# Side-chain swaps in a minibinder against a YCII-related protein

The target was a YCII-related domain-containing protein from Actinomycetes.

Target sequence: MAAYAVTYAYVPENDEMAAIRPTHVDFLKNLHEQGTLLISGRLTECDPLGALLIIKGDSVEEVEAIMDQDPIYSGGFVSERLVRLWNVAFGAIAEKN

Starting minibinder: SRAELRRKIAESRTVLGHLAANIARHEAKLAAGGNSERLQRIYENTLRKTKQFQAGARELLAERERALQ

Modelled complex:
């Protein structure tokens, strides 16, 4: 398995997006417990606001299928999502069992 | 308020539209075949979870529509 960089660009904040955020967080917690999500964080000081998620998978297609489960994406609150193989040149990512 | 409730109904319908499109794409991927066993399981799990989300969103829309009356 390899690491994939998943980036979100969010639509402008609205009430429905705010309401789905706890469910989105639960989705991420489950992926992290499974060892599938390695790192995630919000991207700020930018427009649109976004997120970066590092996901273990075997292909872009597989990671796209996994992330299609994210309710903040499937509910239509992500205006652009990019999934790309992340070939680490410097540094290390801790492996999870 | 009725104006706020109508706005929430419109938002519910927008969410349901996105869920329906997502479901249709996954059904198409499963129907097309050629998936590895691992990818097949992921598509099936995604479809199941998206349908669960859809069911909840439909219930919420129905509740909001009743409250408008």
């Amino acid at each position: 398995m390899a690491a994939y960089a998943v980036t979100y660009a969010y639509v402008p904040e609205n009430d429905e997006m705010a309401a789905i955020r706890p469910t989105h967080v639960d989705f991420l917690k489950n992926l992290h417990e499974q060892g599938t999500l390695l790192i995630s964080g919000r991207l700020t000081e930018c427009d649109p606001l976004g997120a970066l998620l590092i996901i273990k998978g075997d292909s872009v297609e597989e990671v796209e299928a996994i992330m299609d489960q994210d309710p903040i994406y499937s509910g239509g609150f992500v205006s652009e999502r990019l999934v790309r193989l992340w070939n680490v040149a410097f540094g290390a990512i801790a492996e999870k069992n | 308020s009725r104006a706020e409730l109508r706005r929430k109904i419109a938002e519910s319908r927008t969410v349901l539209g996105h869920l329906a499109a997502n479901i249709a794409r996954h059904e198409a991927k499963l129907a097309a075949g050629g998936n590895s066993e691992r990818l097949q399981r992921i598509y099936e799990n995604t479809l199941r979870k998206t349908k669960q989300f859809q069911a909840g969103a439909r219930e919420l829309l129905a509740e909001r529509e009743r409250a408008l009356q």

No binding was measured, and every structure and outcome described here was computed.

## 1. Design Y43W

On first assessment, Y43W greatly improved predicted binding. In the binder's second helix, Tyr43 had hydrogen-bonded to the target's Glu61 and rested against Ala65. Tryptophan gave up the hydrogen bond but lay against both residues. Its broader ring may have suited this helical surface, although contacts also shifted along the binder's first helix. This design became the running best.

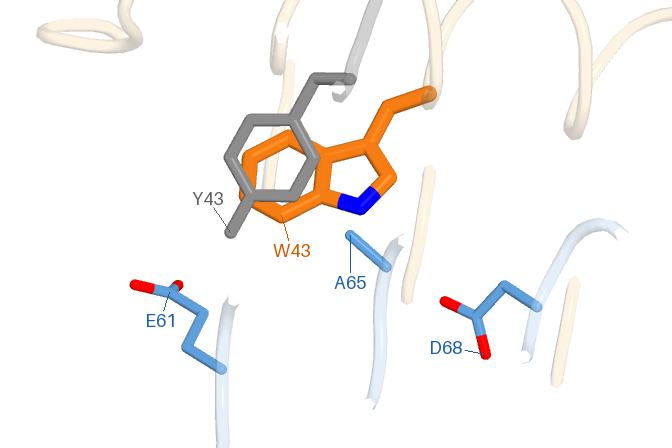
Y43W beside the target's Glu61, Ala65 and Asp68, with the old side chain gray, the new one orange and target residues blue. Each close-up shows one of several predicted models, with close polar atoms joined by dashes; a bond that most other predictions lack is treated as absent in the text.

## 2. Design E11K, N22K

Together, E11K and N22K were expected to weaken binding severely, and no reliable binding arrangement emerged. Both lay in the binder's first helix, where Glu11 had only grazed the target's Asn14, while Asn22 had hydrogen-bonded to Tyr73. Disrupting that bond was a plausible cause, but the swaps were not separated here. Neither was kept.

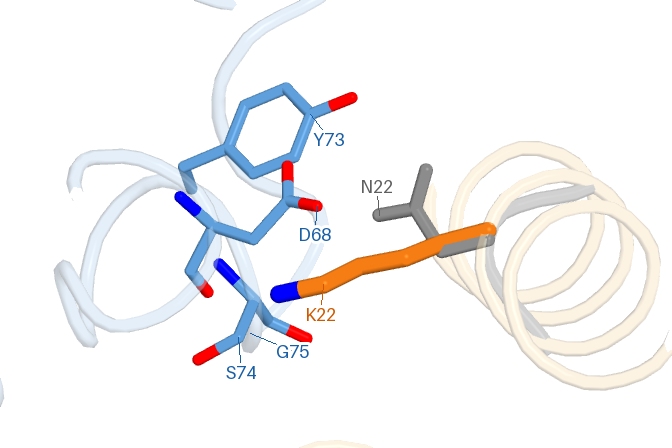
N22K laid onto the earlier design's pose, near the target's Asp68, Tyr73, Ser74 and Gly75.

## 3. Design W43Y, T46I

The pair W43Y and T46I was a large loss for predicted binding and was discarded. The binder's Trp43 had covered the target's Glu61 and Ala65, and Thr46, a turn further along, had touched Asp68. The variant could not be placed with confidence. Isoleucine may have been unwelcome beside a carboxylate, but its effect was confounded with the reversion.

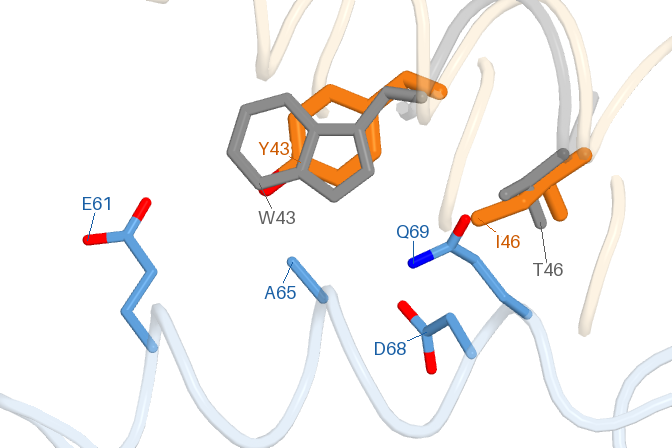
W43Y and T46I with the target's Glu61, Ala65, Asp68 and Gln69.

## 4. Design L19H, W43I

Applied to the running best, L19H with W43I was predicted to be highly detrimental. The binder's Leu19 had lain over the target's Gly75 and Gly76, whereas histidine met Thr23. Ile43 touched Gln69 instead of Glu61 and Ala65. The binder had adopted a different pose, perhaps because two nonpolar supports changed at once, and the design was dropped.

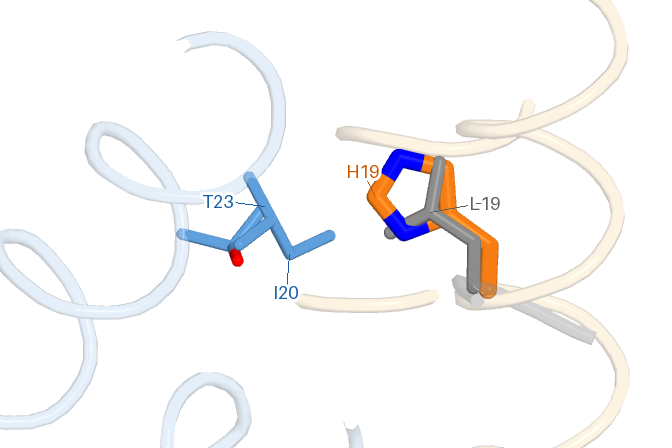
L19H near the target's Ile20 and Thr23, with the old binder laid onto the new pose.

## 5. Design E11Q, V15R

When introduced together, E11Q and V15R improved modelled binding. The binder's Gln11 remained peripheral, brushing the target's Glu13 and Asn14. Arg15 preserved valine's contacts with Gly76 and Phe77 and added a hydrogen bond to the Gly75 backbone. Both swaps also made the binder less negative against an acidic surface, so either could have contributed. Both were carried forward.

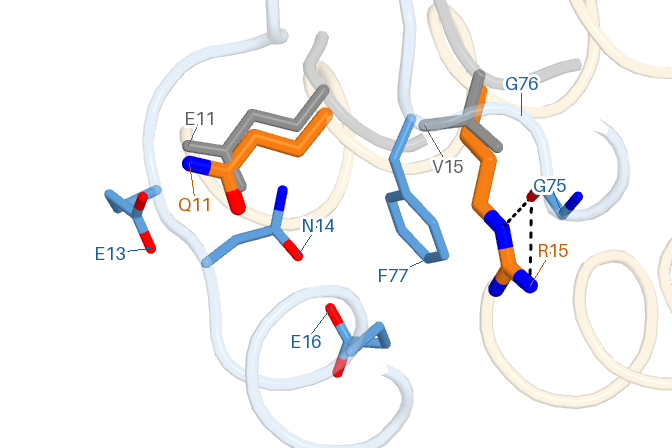
V15R and E11Q with the target's Glu13, Asn14, Glu16 and Gly75 to Phe77.

## 6. Design I42V, R64K

I42V with R64K seemed to diminish predicted affinity and was not retained. In the binder's second helix, Lys64 kept arginine's salt bridge to the target's Glu16. Val42 still touched Gln69 but no longer reached Ala65. Nearby, the binder's Trp43 lost its contacts and Arg38 its bridge to Glu62. Shortening residue 42 may have loosened this region, although it was not tested alone.

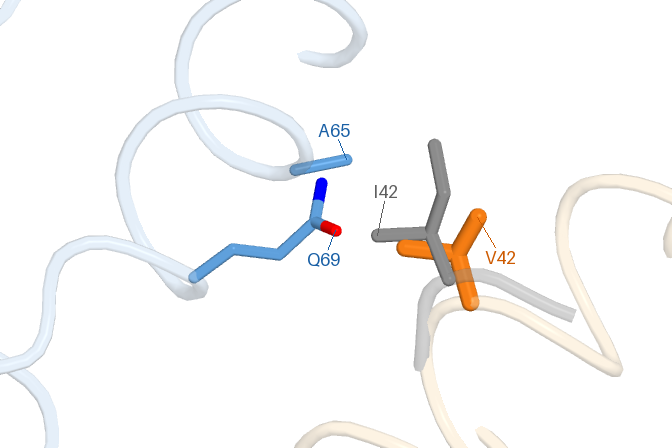
I42V beside the target's Ala65 and Gln69.

## 7. Design E63A

At first reading, E63A appeared neutral for predicted binding. Neither glutamate nor alanine at this second-helix position made a lasting contact with the target, which probably explained the tolerance. The running best stood.

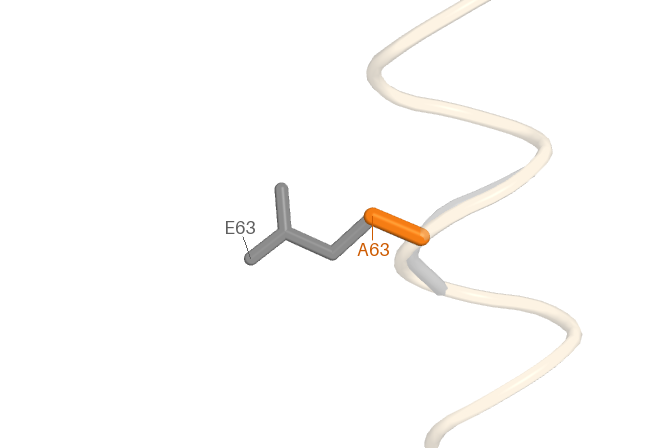
E63A, with no target residue close enough to be drawn.

## 8. Design H26R

H26R was expected to leave binding essentially unchanged. In the binder's first helix, His26 had hydrogen-bonded to the target's Asp68. Arginine formed a salt bridge with that residue and a hydrogen bond to its backbone, while the binder's His18 lost its bond to the Gly76 backbone. The added charge pairing brought no net benefit, and the swap was not adopted.

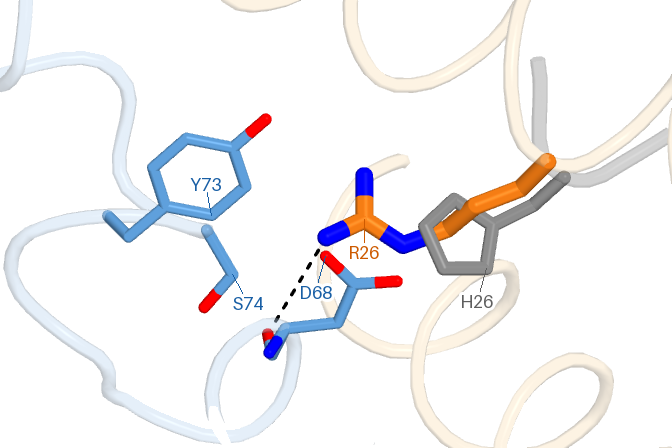
H26R with the target's Asp68, Tyr73 and Ser74.

## 9. Design R25K, F53H

The combination of R25K and F53H was neutral for modelled binding and was set aside. In the binder's first helix, Lys25 reproduced arginine's salt bridge to the target's Asp68 and hydrogen bond to Tyr73, still near the like-charged Arg81. In the second, His53 retained phenylalanine's contacts with Ser74 and Gly75 but lost Ile20 and Pro71, which suggested that those two were dispensable in this combination.

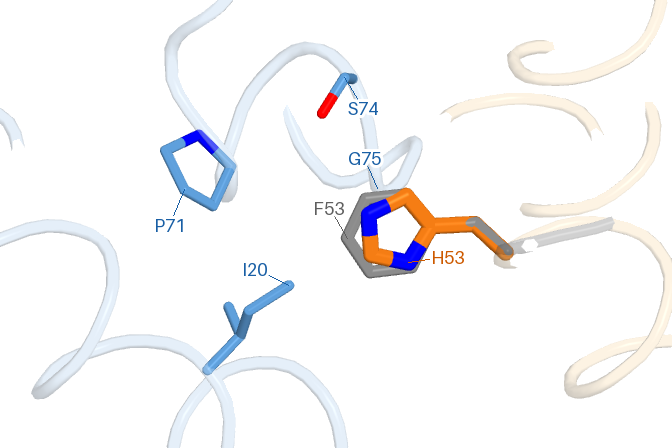
F53H among the target's Ile20, Pro71, Ser74 and Gly75.

## 10. Design R15Y, F53M

In this binder, R15Y with F53M was predicted to be very damaging, leaving no dependable pose. The binder's Arg15 had bonded to the target's Gly75 backbone, and Phe53 had contacted Ile20, Pro71, Ser74 and Gly75. Changing both may have unsettled the fit around Gly75 from two sides. Neither swap was kept.

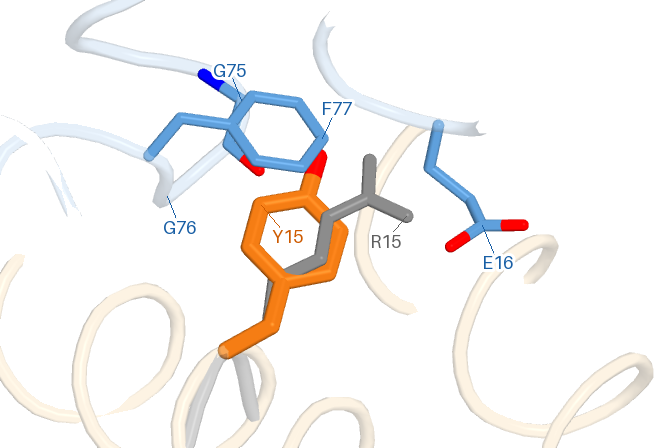
R15Y laid onto the earlier design's pose, near the target's Glu16 and Gly75 to Phe77.

## 11. Design H26K

Once introduced, H26K improved computed binding. Lysine replaced histidine's hydrogen bond to the target's Asp68 with a salt bridge. Elsewhere, the binder's Lys29 gained a bridge to Glu61, Asn22 a hydrogen bond to Tyr73, and Thr46 a contact with Gln69. Arginine had produced most of these changes without benefit, so the contacts did not fully explain lysine's advantage. This design became the running best.

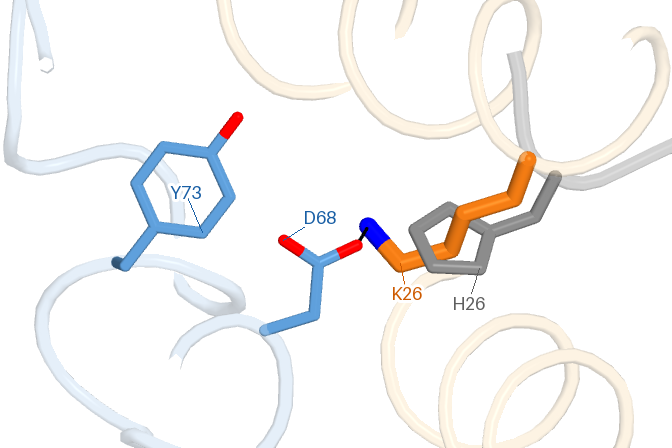
H26K beside the target's Asp68 and Tyr73.

## 12. Design K29R, T50L

K29R with T50L appeared to reduce predicted affinity sharply. The binder's Arg29 preserved lysine's salt bridges to the target's Glu61 and Glu64, and Leu50 pressed against Ser74, which threonine had scarcely reached. However, the binder's Arg25 lost its bridge to Asp68, and Thr46 its contact with Gln69. Added bulk at either position may have shifted the helices. The pair was discarded.

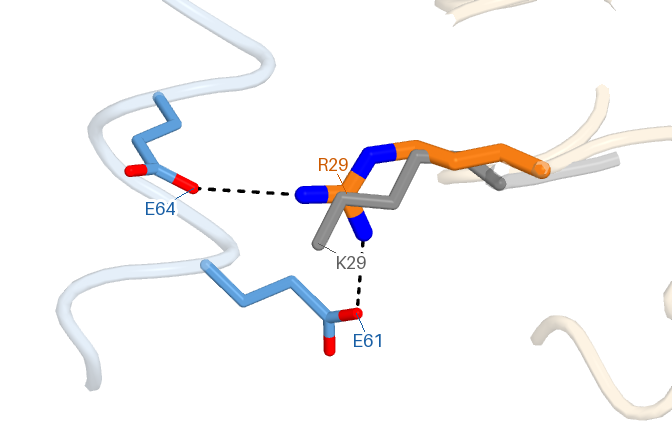
K29R facing the target's Glu61 and Glu64.

## 13. Design N35L

An initial evaluation of N35L showed little change in predicted binding. In the loop between the binder's helices, both side chains only skimmed the target's Glu61. The target's Asp68 lost its salt bridge with the binder's Lys26 but gained a hydrogen bond from Trp43, possibly in compensation. The swap was not carried forward.

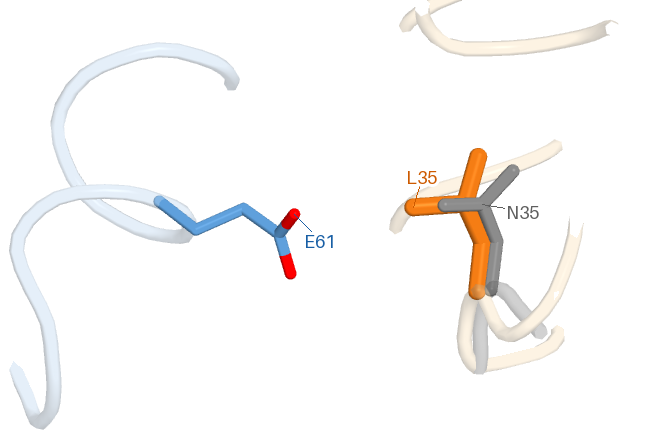
N35L near the target's Glu61.

## 14. Design R15N

R15N was expected to weaken binding substantially and was not kept. Asparagine hydrogen-bonded to the backbone of the target's Gly75 and Gly76 and still touched Phe77, but no longer lay against Gly76. The binder's Arg25 also lost its bridge to Asp68. Backbone bonds thus seemed insufficient, and the nonpolar contact offered by both valine and arginine may have mattered more.

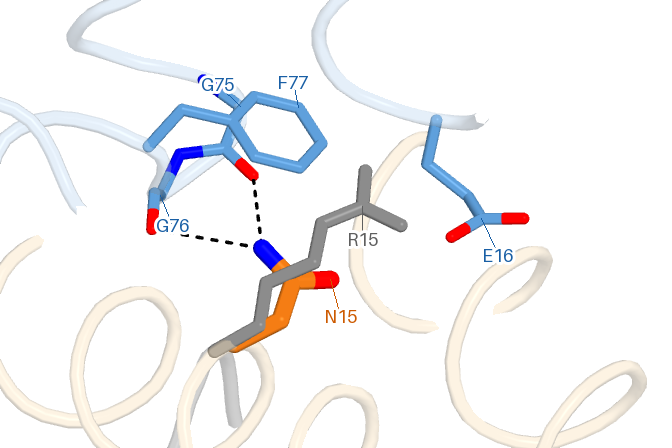
R15N with the target's Glu16, Gly75, Gly76 and Phe77.

## 15. Design L39D

L39D was a major loss for predicted binding, and the complex could not be modelled with confidence. In the binder's second helix, Leu39 had rested against the target's Glu61. Aspartate removed that nonpolar surface and introduced a negative charge near Glu61 and Glu62, probably causing repulsion. Leucine was retained.

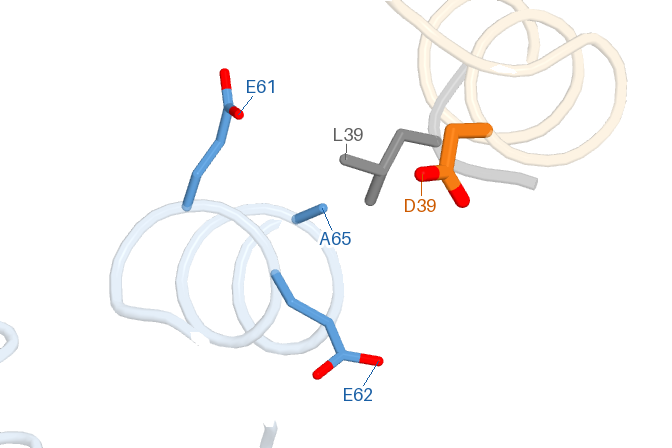
L39D laid onto the earlier design's pose, near the target's Glu61, Glu62 and Ala65.

## 16. Design W43Y

Applied alone to the running best, W43Y was predicted to be neutral. The binder's Trp43 had by now settled against the target's Glu64, Ala65 and Asp68, whereas tyrosine touched Ala65 and restored the hydrogen bond to Glu61. Tryptophan's early advantage therefore seemed to depend on context, perhaps fading once other contacts secured the binder. Trp43 remained in place.

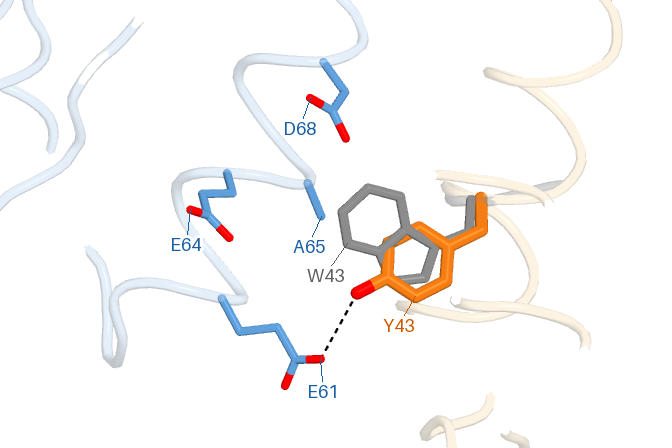
W43Y with the target's Glu61, Glu64, Ala65 and Asp68.

## 17. Design Q11L

When introduced, Q11L had no appreciable effect on modelled binding. The binder's Gln11 had been only marginally in touch with the target's Glu13 and Asn14, while leucine leaned against Pro12. This nonpolar contact at the rim apparently added little, and glutamine was kept.

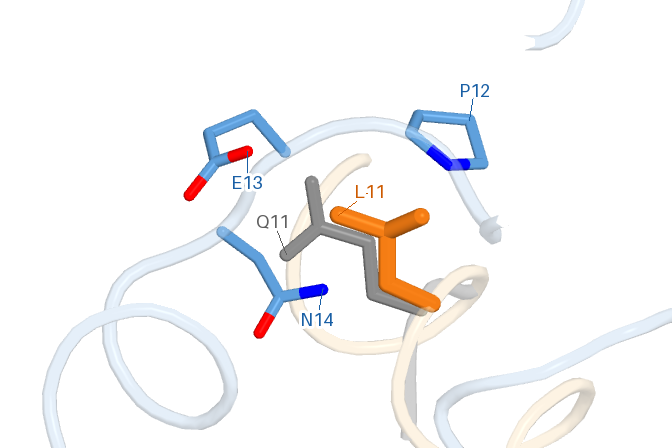
Q11L beside the target's Pro12, Glu13 and Asn14.

## 18. Design K29A

K29A seemed to lower predicted affinity markedly. In the binder's first helix, Lys29 had formed salt bridges with the target's Glu61 and Glu64. Alanine lacked both the charge and the reach, and in the resulting pose it merely brushed Gln69. The bridges had probably helped hold this end of the binder in register. The swap was discarded.

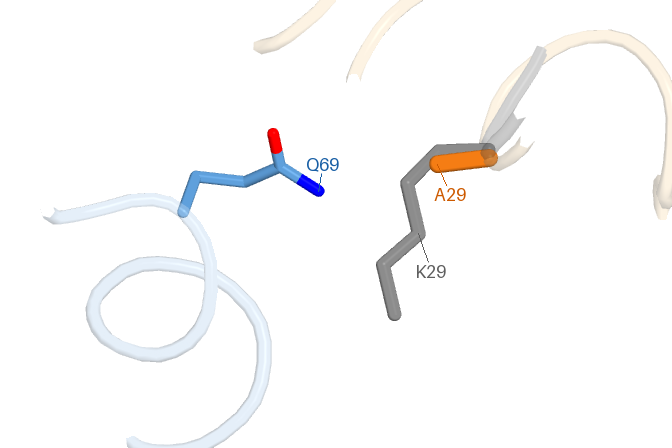
K29A near the target's Gln69, with the old binder laid onto the new pose.

## 19. Design N22K

Assessed on its own, N22K greatly reduced predicted binding and was not adopted. The binder's Asn22 had hydrogen-bonded to both the backbone and side chain of the target's Tyr73. Lysine still touched that residue but made neither bond, and the binder's Arg25 and Lys26 both lost interactions with Asp68. The site appeared to need a compact amide, consistent with the earlier design containing N22K.

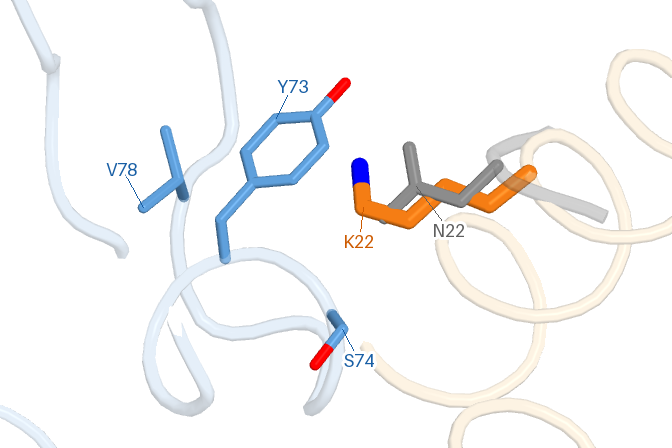
N22K with the target's Tyr73, Ser74 and Val78.

## What the predictions favor

The best design overall was design 11, which combined Y43W, E11Q, V15R and H26K. Its interface was modelled with confidence, and its predicted binding far exceeded that of the starting binder.

Final sequence: SRAELRRKIAQSRTRLGHLAANIARKEAKLAAGGNSERLQRIWENTLRKTKQFQAGARELLAERERALQ

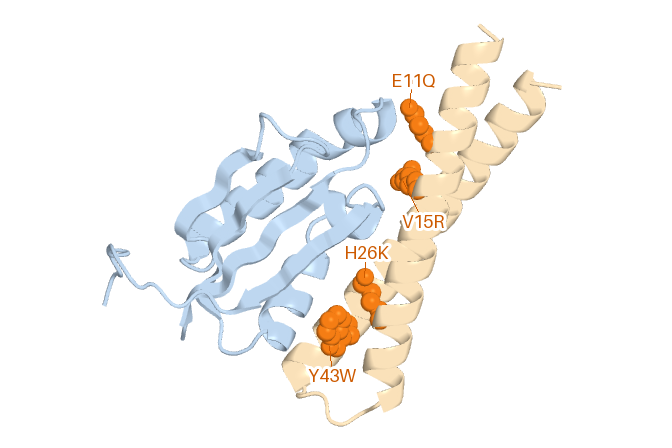
The final complex, with the target pale blue, the binder pale orange and side chains that differ from the start as orange spheres.

Along the target's acidic helix, the predictions favored positive side chains: lysine at binder position 29 for Glu61 and Glu64, lysine at 26 for Asp68, and arginine or possibly lysine at 25. Beside these, they favored leucine at 39 and an aromatic ring at 43, either tryptophan or, in the final context, tyrosine. Ile42 and Thr46 completed this patch, although neither was varied alone.

Across the target's Tyr73 to Phe77, the predictions favored asparagine at binder position 22 for hydrogen bonding and arginine at 15 for its reach and nonpolar stem, with Leu19 and Phe53 alongside. Binder positions 11, 35 and 63 tolerated the single swaps tested.

The changes to avoid were an acid at binder position 39, alanine at 29, asparagine at 15 and lysine at 22. Even against this acidic target, positive charge was favored only where the side chain also fitted its site.